# A minibinder on the surface of an XRE family regulator

The surface in question belongs to an XRE family transcriptional regulator from Pseudomonadota. It takes in the N terminus, a helical stretch with both polar and nonpolar side chains, the loop that follows, and further helix and loop residues later in the chain. A 69-residue minibinder covers it with two helices. All structures and changes in binding described here come from computation, not experiment.

Target sequence: MSLPAIRRNNVLVLFGEFVAEHAANGAEPLGLAARFAQKLQISASMWSQIKKGRVISDKLARQIESHCGKAPLWLDAPQAAEPLPDAGEERFVELARQAYRAQNARGKRALRTILLEHANPPEGKSPR

Starting binder: MTKAERWFAFIGEQMLNLAQQAGVAYKIIDKLINGEEVSEEDEKYLRNYIRQWINLILLAIKVKEEAQQ

Here is the predicted structure of the unmutated complex.
Amino acid sequence: MSLPAIRRNNVLVLFGEFVAEHAANGAEPLGLAARFAQKLQISASMWSQIKKGRVISDKLARQIESHCGKAPLWLDAPQAAEPLPDAGEERFVELARQAYRAQNARGKRALRTILLEHANPPEGKSPR
Amino acid sequence: MTKAERWFAFIGEQMLNLAQQAGVAYKIIDKLINGEEVSEEDEKYLRNYIRQWINLILLAIKVKEEAQQ
């Protein structure tokens, strides 16, 4: 795997996170690429060239990391933007979705309560 | 253009940019097809590449659902 390909893949992951965050906040897509370029302190033209395959220099890689809150050299190794769920996790999520949708409001609340309890396990158990 | 149509156009543009990197992913997939071992580095790259496609699809679904209000 070449260093330029790794850097490009990683910065596109960062851009995808930026887009998702802004979409969740009700943003318009117009200007998002330019705003990301502004966050990195590069021109919109430079960002467009990077998306099309322009090599990210060592100096620029450190700059991108700094402005995205990543440790130095983060851009130079393959990274997952978020942990990828394993196959068992994916099956569980789909089952949980189906179970939730099959329940009335009371059942949905009961499922949510159980999941919250397990997501934040106490040092000592309390009976339910 | 509606907000949803602007989002779909934006998503399409990102898909085109992502597709330009398909060559690296294809080489890794070719190793899998031929039963060759894939390095941890190659696996992480391919996983990240596929994740980016999945994220664009999920964004498109979200945009469609919000537009149906």

Each variant is made from the best design so far, initially the starting binder, and compared with it. All substitutions are in the binder.

## The nonpolar patch and the interface margins

Problem: Binder Lys3 hydrogen-bonds to the backbone of target Gly26 and rests on Glu28. Binder Trp7 covers target Val19, Ala23, Pro29 and Leu32 and hydrogen-bonds to the Ala27 backbone. What does p.Lys3His/p.Trp7Val do?

Solution: It is predicted to weaken binding greatly, and the binder cannot be placed reliably. Valine has neither tryptophan's broad ring nor its side-chain hydrogen-bond donor, a likely cost, though His3 may contribute.

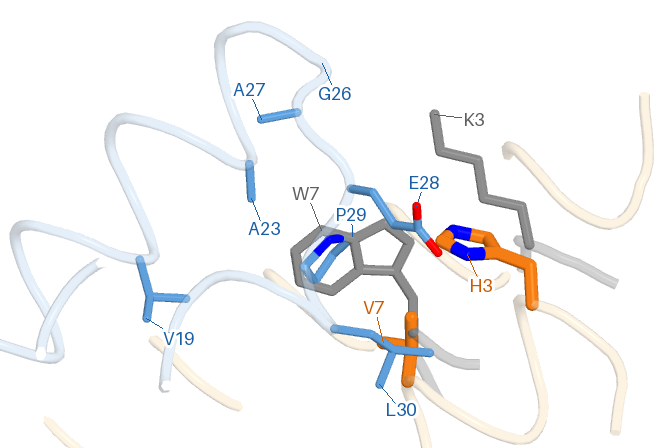
Binder p.Lys3His/p.Trp7Val near target Val19, Gly26, Glu28 and Pro29, with old side chains gray, new ones orange and target residues blue. Dashes in these pictures mark polar contacts in a single prediction; a bond that most other predictions lack is treated as absent in the text.

Problem: Binder Gln20 only grazes target Arg8, Lys51 and Lys52, as binder Arg47 does target Leu84. How does p.Gln20Glu/p.Arg47Lys fare?

Solution: Predicted binding is essentially unchanged, and the pair is not kept. Neither new side chain holds a lasting contact, although binder Arg51 now meets target Ala81. Nearby positive charges apparently do not guarantee glutamate a salt bridge.

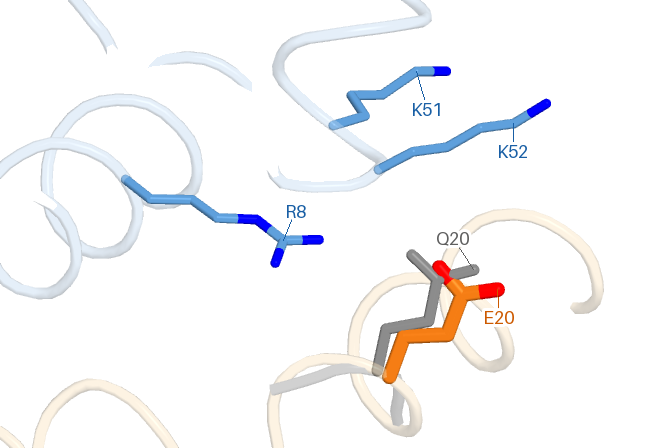
Binder p.Gln20Glu beside target Arg8, Lys51 and Lys52.

Problem: Binder Ile28 brushes target Met1, and binder Leu59 just reaches target Val19 and Ala23. What follows from p.Ile28Arg/p.Leu59Lys?

Solution: The modelled interface deteriorates sharply, leaving no dependable arrangement. Such faint contacts hardly explain this. The new charges may disturb the binder's own packing or sit poorly beside nonpolar target residues.

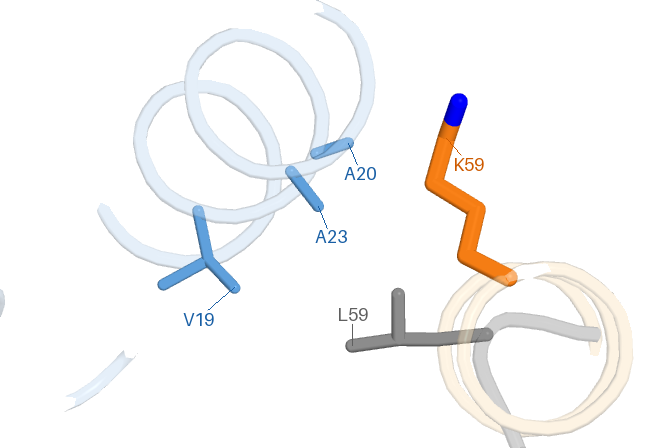
Binder p.Leu59Lys, overlaid on the earlier design's pose, near target Val19, Ala20 and Ala23.

Problem: Binder Phe10 nestles among target Phe15, Val19, Pro29 and Leu32, while binder Lys3 meets target Gly26 and Glu28. What is the effect of p.Lys3Asn/p.Phe10Tyr?

Solution: Binding is predicted to weaken greatly, and the binder's position becomes uncertain. Tyrosine may bury a hydroxyl without a partner, but that cannot be separated from the loss of lysine.

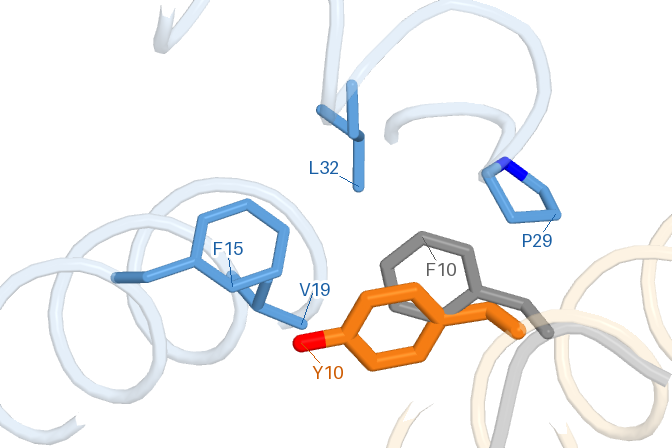
Binder p.Phe10Tyr, overlaid on the earlier design's pose, among target Phe15, Val19, Pro29 and Leu32.

Problem: Binder Arg6 forms a salt bridge with target Glu28 and leans on Pro29. Binder Arg51 hydrogen-bonds to the backbone of target Pro83 and touches Leu84. What about p.Arg6Met/p.Arg51Lys?

Solution: The modelled interface deteriorates, with no trustworthy placement. Methionine cannot form the salt bridge, and lysine offers fewer hydrogen-bonding options than arginine. Either could be responsible.

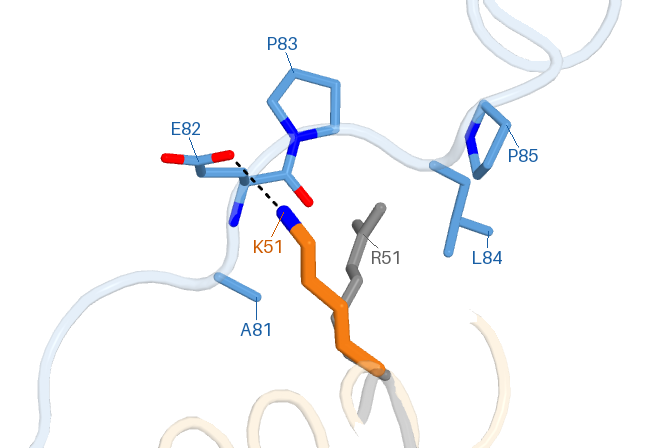
Binder p.Arg51Lys alongside target Ala81 through Pro85.

Problem: Binder Trp7 spans the target patch around Val19 and Pro29, and binder Glu41 lies against target Pro78. How does p.Trp7Ile/p.Glu41Tyr compare?

Solution: A large weakening of binding is predicted, without a settled complex. Isoleucine is nonpolar but may be too small to span the patch, and the bulky Tyr41 could add trouble of its own.

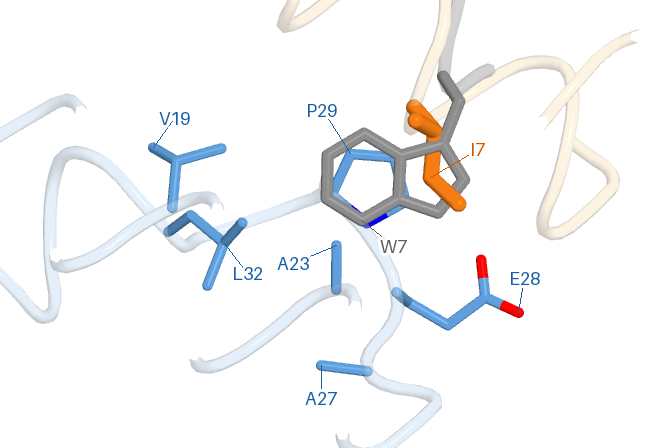
Binder p.Trp7Ile, overlaid on the earlier design's pose, near target Val19, Ala23, Pro29 and Leu32.

## Along the target's N-terminal helix

Problem: Binder Gln52 sits against target Leu12 and Val13, while binder Arg47 skims target Leu84. What happens with p.Arg47Pro/p.Gln52Phe?

Solution: The modelled interface deteriorates severely, and no new contacts can be trusted. Proline lacks the backbone NH that a helix uses and may distort the binder's second helix, while phenylalanine may crowd the target.

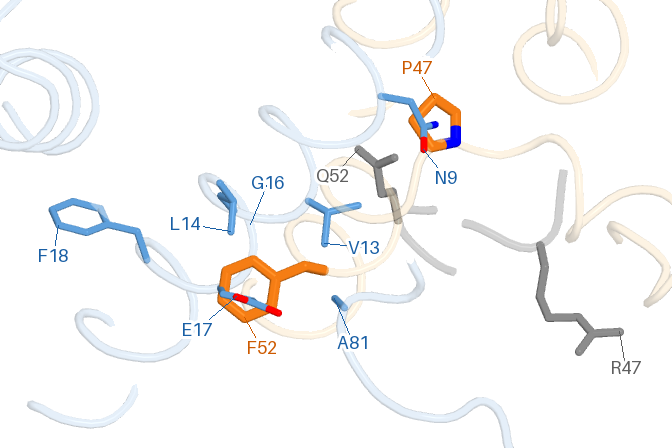
Binder p.Arg47Pro/p.Gln52Phe, overlaid on the earlier design's pose, near target Asn9, Val13 and Ala81.

Problem: Binder Trp7 covers the nonpolar patch and bonds to the backbone of target Ala27, and binder Asn17 touches target Lys51. Where does p.Trp7Phe/p.Asn17Trp lead?

Solution: This pair is predicted to weaken binding greatly, with the docking unresolved. Phenylalanine remains aromatic but cannot donate the ring's hydrogen bond, and tryptophan may not fit at position 17.

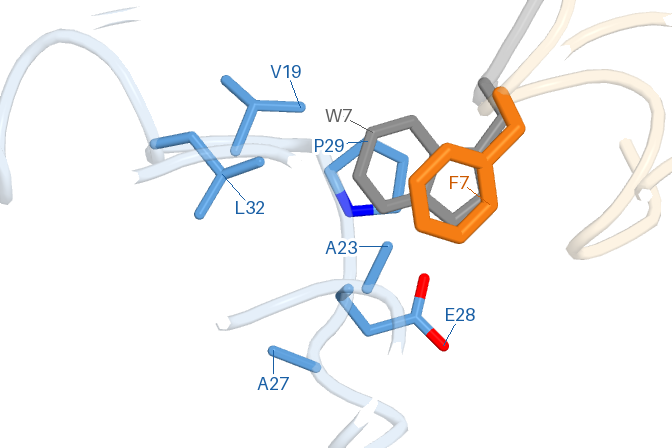
Binder p.Trp7Phe near target Val19, Ala23, Ala27 and Pro29.

Problem: Binder Trp7 lies on target Val19, Ala23, Pro29 and Leu32, and binder Gln52 on target Leu12 and Val13. What comes of p.Trp7Asp/p.Gln52Glu?

Solution: The modelled interface deteriorates drastically, and no reliable pose emerges. Both substitutions bring carboxylates toward nonpolar side chains, where shedding water is probably costly.

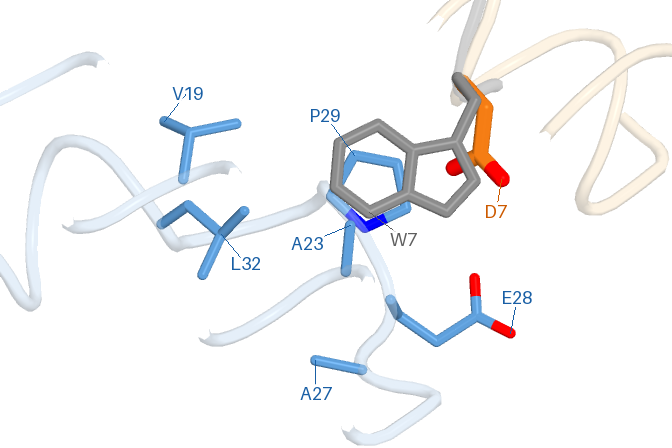
Binder p.Trp7Asp, overlaid on the earlier design's pose, near target Val19, Glu28, Pro29 and Leu32.

Problem: Binder Tyr45 rests on target Met1, Ala5 and Asn9, while binder Leu59 scarcely meets target Val19 and Ala23. How does p.Tyr45Glu/p.Leu59Ala perform?

Solution: Binding is predicted to weaken steeply, and the complex is poorly defined. Losing the ring may uncover the target's N-terminal surface, while alanine may leave a gap within the binder.

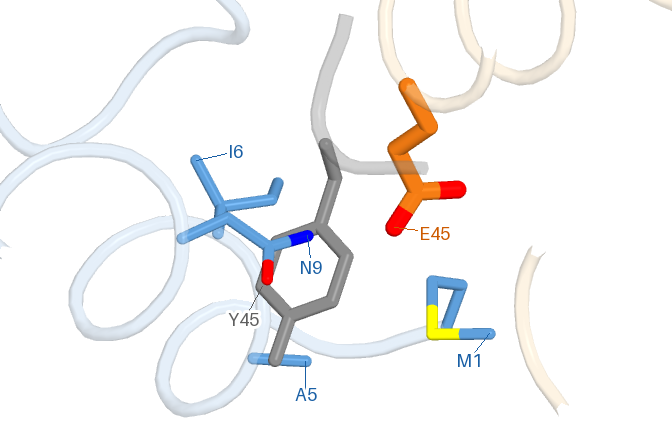
Binder p.Tyr45Glu beside target Met1, Ala5, Ile6 and Asn9.

Problem: Binder Arg47 makes only glancing contact with target Leu84. What does p.Arg47Lys do alone?

Solution: The modelled interface holds about level, so arginine stays. Lys47 settles against target Ala81 without evident benefit, suggesting that either long, positive side chain suits this margin.

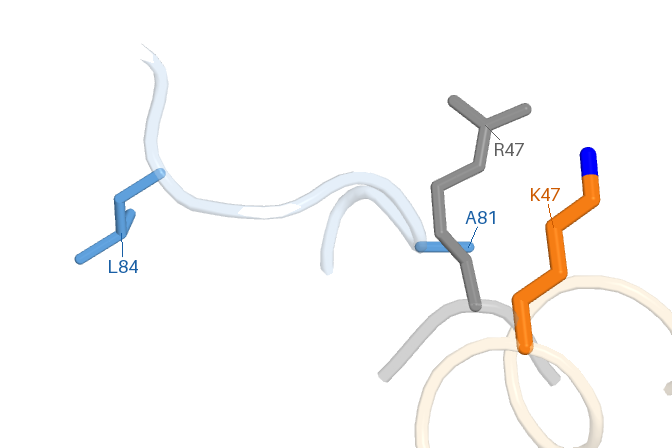
Binder p.Arg47Lys near target Ala81 and Leu84.

Problem: Binder Phe10 occupies the space among target Phe15, Val19, Pro29 and Leu32. How does that site respond to p.Phe10Trp?

Solution: This substitution alone is predicted to weaken binding greatly, leaving no credible placement. Together with the tyrosine variant, it suggests a snug site suited to a plain phenyl ring. The starting binder remains the best design so far.

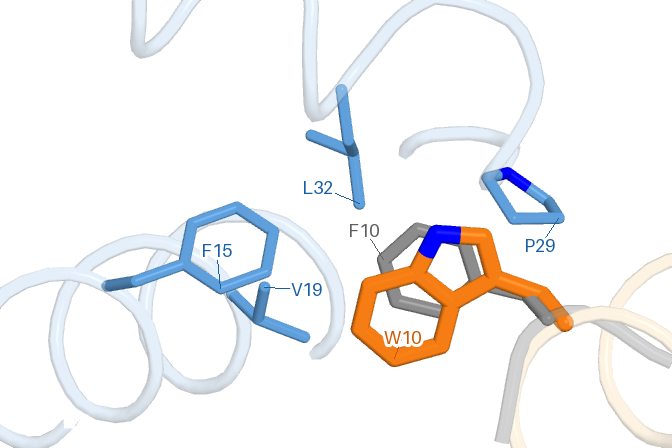
Binder p.Phe10Trp among target Phe15, Val19, Pro29 and Leu32.

## Around target Arg8 and Lys51

Problem: Binder Asn17, in the first helix, lies against target Lys51. What is the effect of p.Asn17Thr?

Solution: The modelled interface improves greatly, and Thr17 is carried forward. It keeps the Lys51 contact, reaches target Leu12 and makes a backbone hydrogen bond to target Arg8. Elsewhere, binder Gln52 gains a hydrogen bond to target Asn9, while binder Asn48 leaves target Val13. Threonine's methyl group plausibly suits Leu12 while adding little bulk.

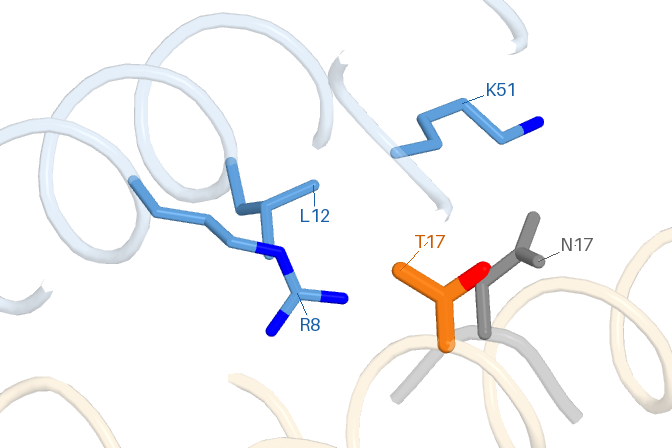
Binder p.Asn17Thr beside target Arg8, Leu12 and Lys51.

Problem: Binder Thr17 now engages target Arg8, Leu12 and Lys51, and binder Lys44 lies along target Pro78 and Gln79. How does p.Thr17Trp/p.Lys44Leu fare?

Solution: It is predicted to weaken binding greatly, with no assured pose, and is dropped. Both variants carrying Trp17 fare poorly, which fits a cramped site, although each includes another substitution.

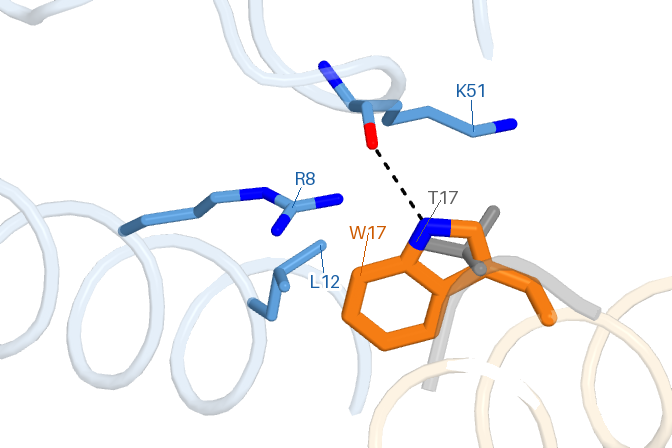
Binder p.Thr17Trp beside target Arg8, Leu12 and Lys51.

Problem: Binder Gln21 leans on target Arg8, and binder Glu41 on target Pro78. What happens when p.Gln21Asn/p.Glu41Asp shortens each by a methylene?

Solution: Binding is predicted to strengthen greatly, and both substitutions join Thr17. Asn21 hydrogen-bonds to target Arg8 and the Lys51 backbone, while Asp41 still touches Pro78. Binder Asn48 regains target Val13, and binder Gln20 loses a hydrogen bond to Arg8. The shorter amide may be better positioned, but its share of the gain is not isolated.

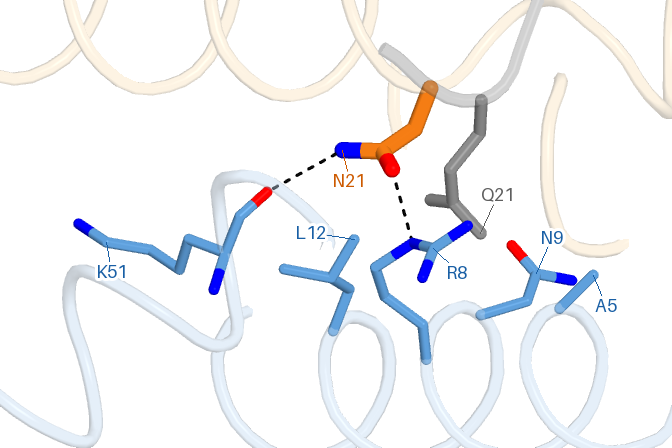
Binder p.Gln21Asn near target Arg8, Asn9, Leu12 and Lys51.

Problem: Binder Asn21 hydrogen-bonds to target Arg8 and the backbone of target Lys51. What does p.Asn21Lys bring?

Solution: The modelled interface deteriorates, so Asn21 stays. Lys21 merely rests on Arg8, and binder Tyr45 loses a backbone hydrogen bond to target Asn9. Binder Thr17 and Gln20 gain hydrogen bonds to Arg8, and Gln20 meets target Lys52, apparently without compensating. Lysine is probably too long here, and its charge ill suited to positive neighbours.

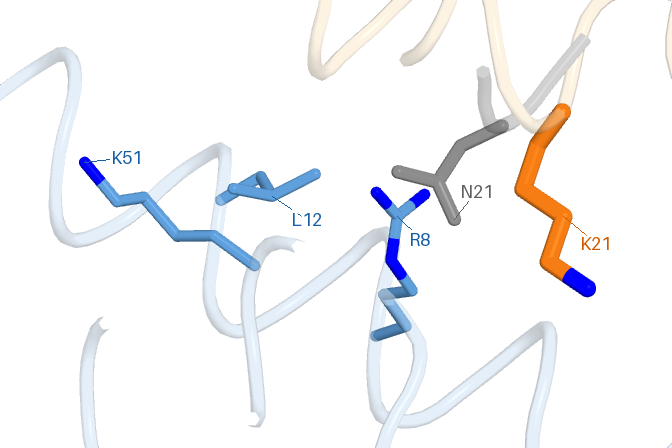
Binder p.Asn21Lys beside target Arg8, Leu12 and Lys51.

## Around target Asn9

Problem: Binder Val24 touches target Met1. Binder Asn48 contacts target Val13 and Ala81 and hydrogen-bonds to the Gln79 backbone. How does p.Val24Glu/p.Asn48Ser compare?

Solution: The pair is predicted to strengthen binding and is kept. Glu24 reaches target Ala5 as well as Met1, and Ser48 trades the old contacts for a hydrogen bond to target Asn9. Binder Trp7 adds contact with target Glu28, while binder Tyr45 loses Ala5 and its backbone bond to Asn9. Glutamate's reach or serine's compact hydroxyl could account for the gain.

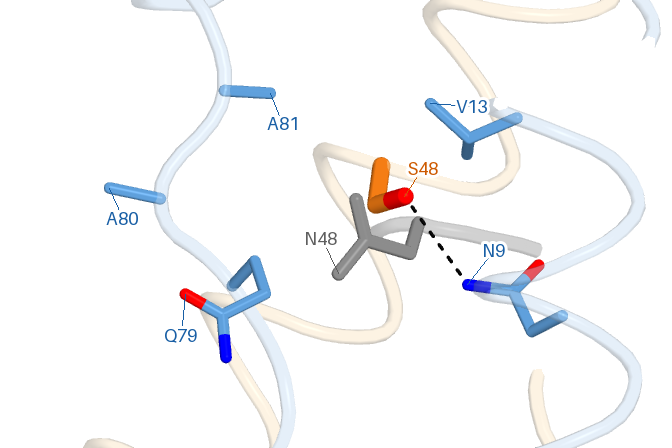
Binder p.Asn48Ser near target Asn9, Val13, Gln79 and Ala81.

Problem: Binder Gln52 hydrogen-bonds to target Asn9 and lies against Leu12 and Val13. What follows from p.Gln52Arg?

Solution: The modelled interface deteriorates, and glutamine is retained. Arg52 makes the same contacts, and binder Arg51 adds one with target Pro83, so the contacts do not explain the result. Partly burying a charge is one possible cost.

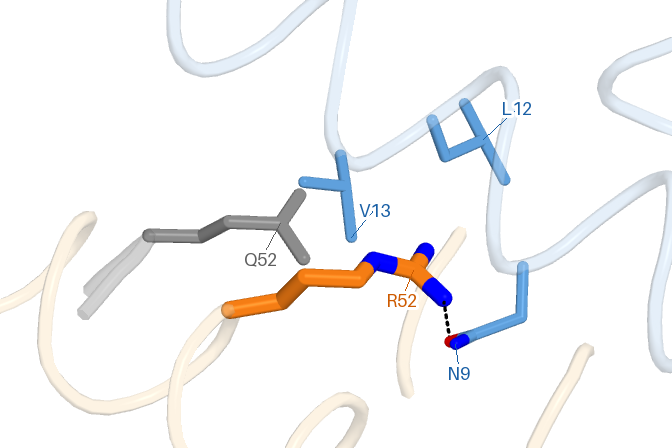
Binder p.Gln52Arg beside target Asn9, Leu12 and Val13.

## The whole interface

The best design overall carries p.Asn17Thr/p.Gln21Asn/p.Val24Glu/p.Glu41Asp/p.Asn48Ser. Its interface is modelled with confidence, and its predicted binding is far stronger than that of the starting binder.

Final binder: MTKAERWFAFIGEQMLTLAQNAGEAYKIIDKLINGEEVSEDDEKYLRSYIRQWINLILLAIKVKEEAQQ

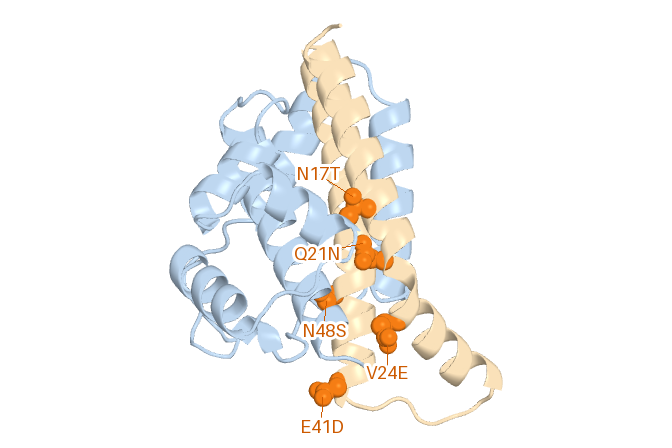
The final complex, with the target pale blue, the binder pale orange and side chains that differ from the start as orange spheres.

On the binder's first helix, the predictions favor Trp7 and Phe10 over the target's nonpolar patch around Val19, Pro29 and Leu32, flanked by binder Lys3 and Arg6 near target Glu28. The case for Phe10 is more direct, since Trp7 is only ever replaced alongside another residue. Farther along, they favor compact polar side chains: threonine at 17 against target Leu12, and asparagine at 21 by target Arg8 and Lys51.

On the second helix, the favored design keeps Tyr45 against the target's N-terminal residues and a neutral Gln52 over target Leu12 and Val13, with binder Ser48 and Gln52 hydrogen-bonding to target Asn9. Binder Glu24, Asp41 and Ser48 are supported only as members of pairs, while Glu20 and Lys47 make little predicted difference.

The predictions argue against shrinking Trp7, enlarging Phe10, or placing tryptophan at 17, lysine at 21 or arginine at 52. Paired substitutions also counsel caution with proline inside a helix and with charges in place of nonpolar or aromatic residues, even those that scarcely reach the target.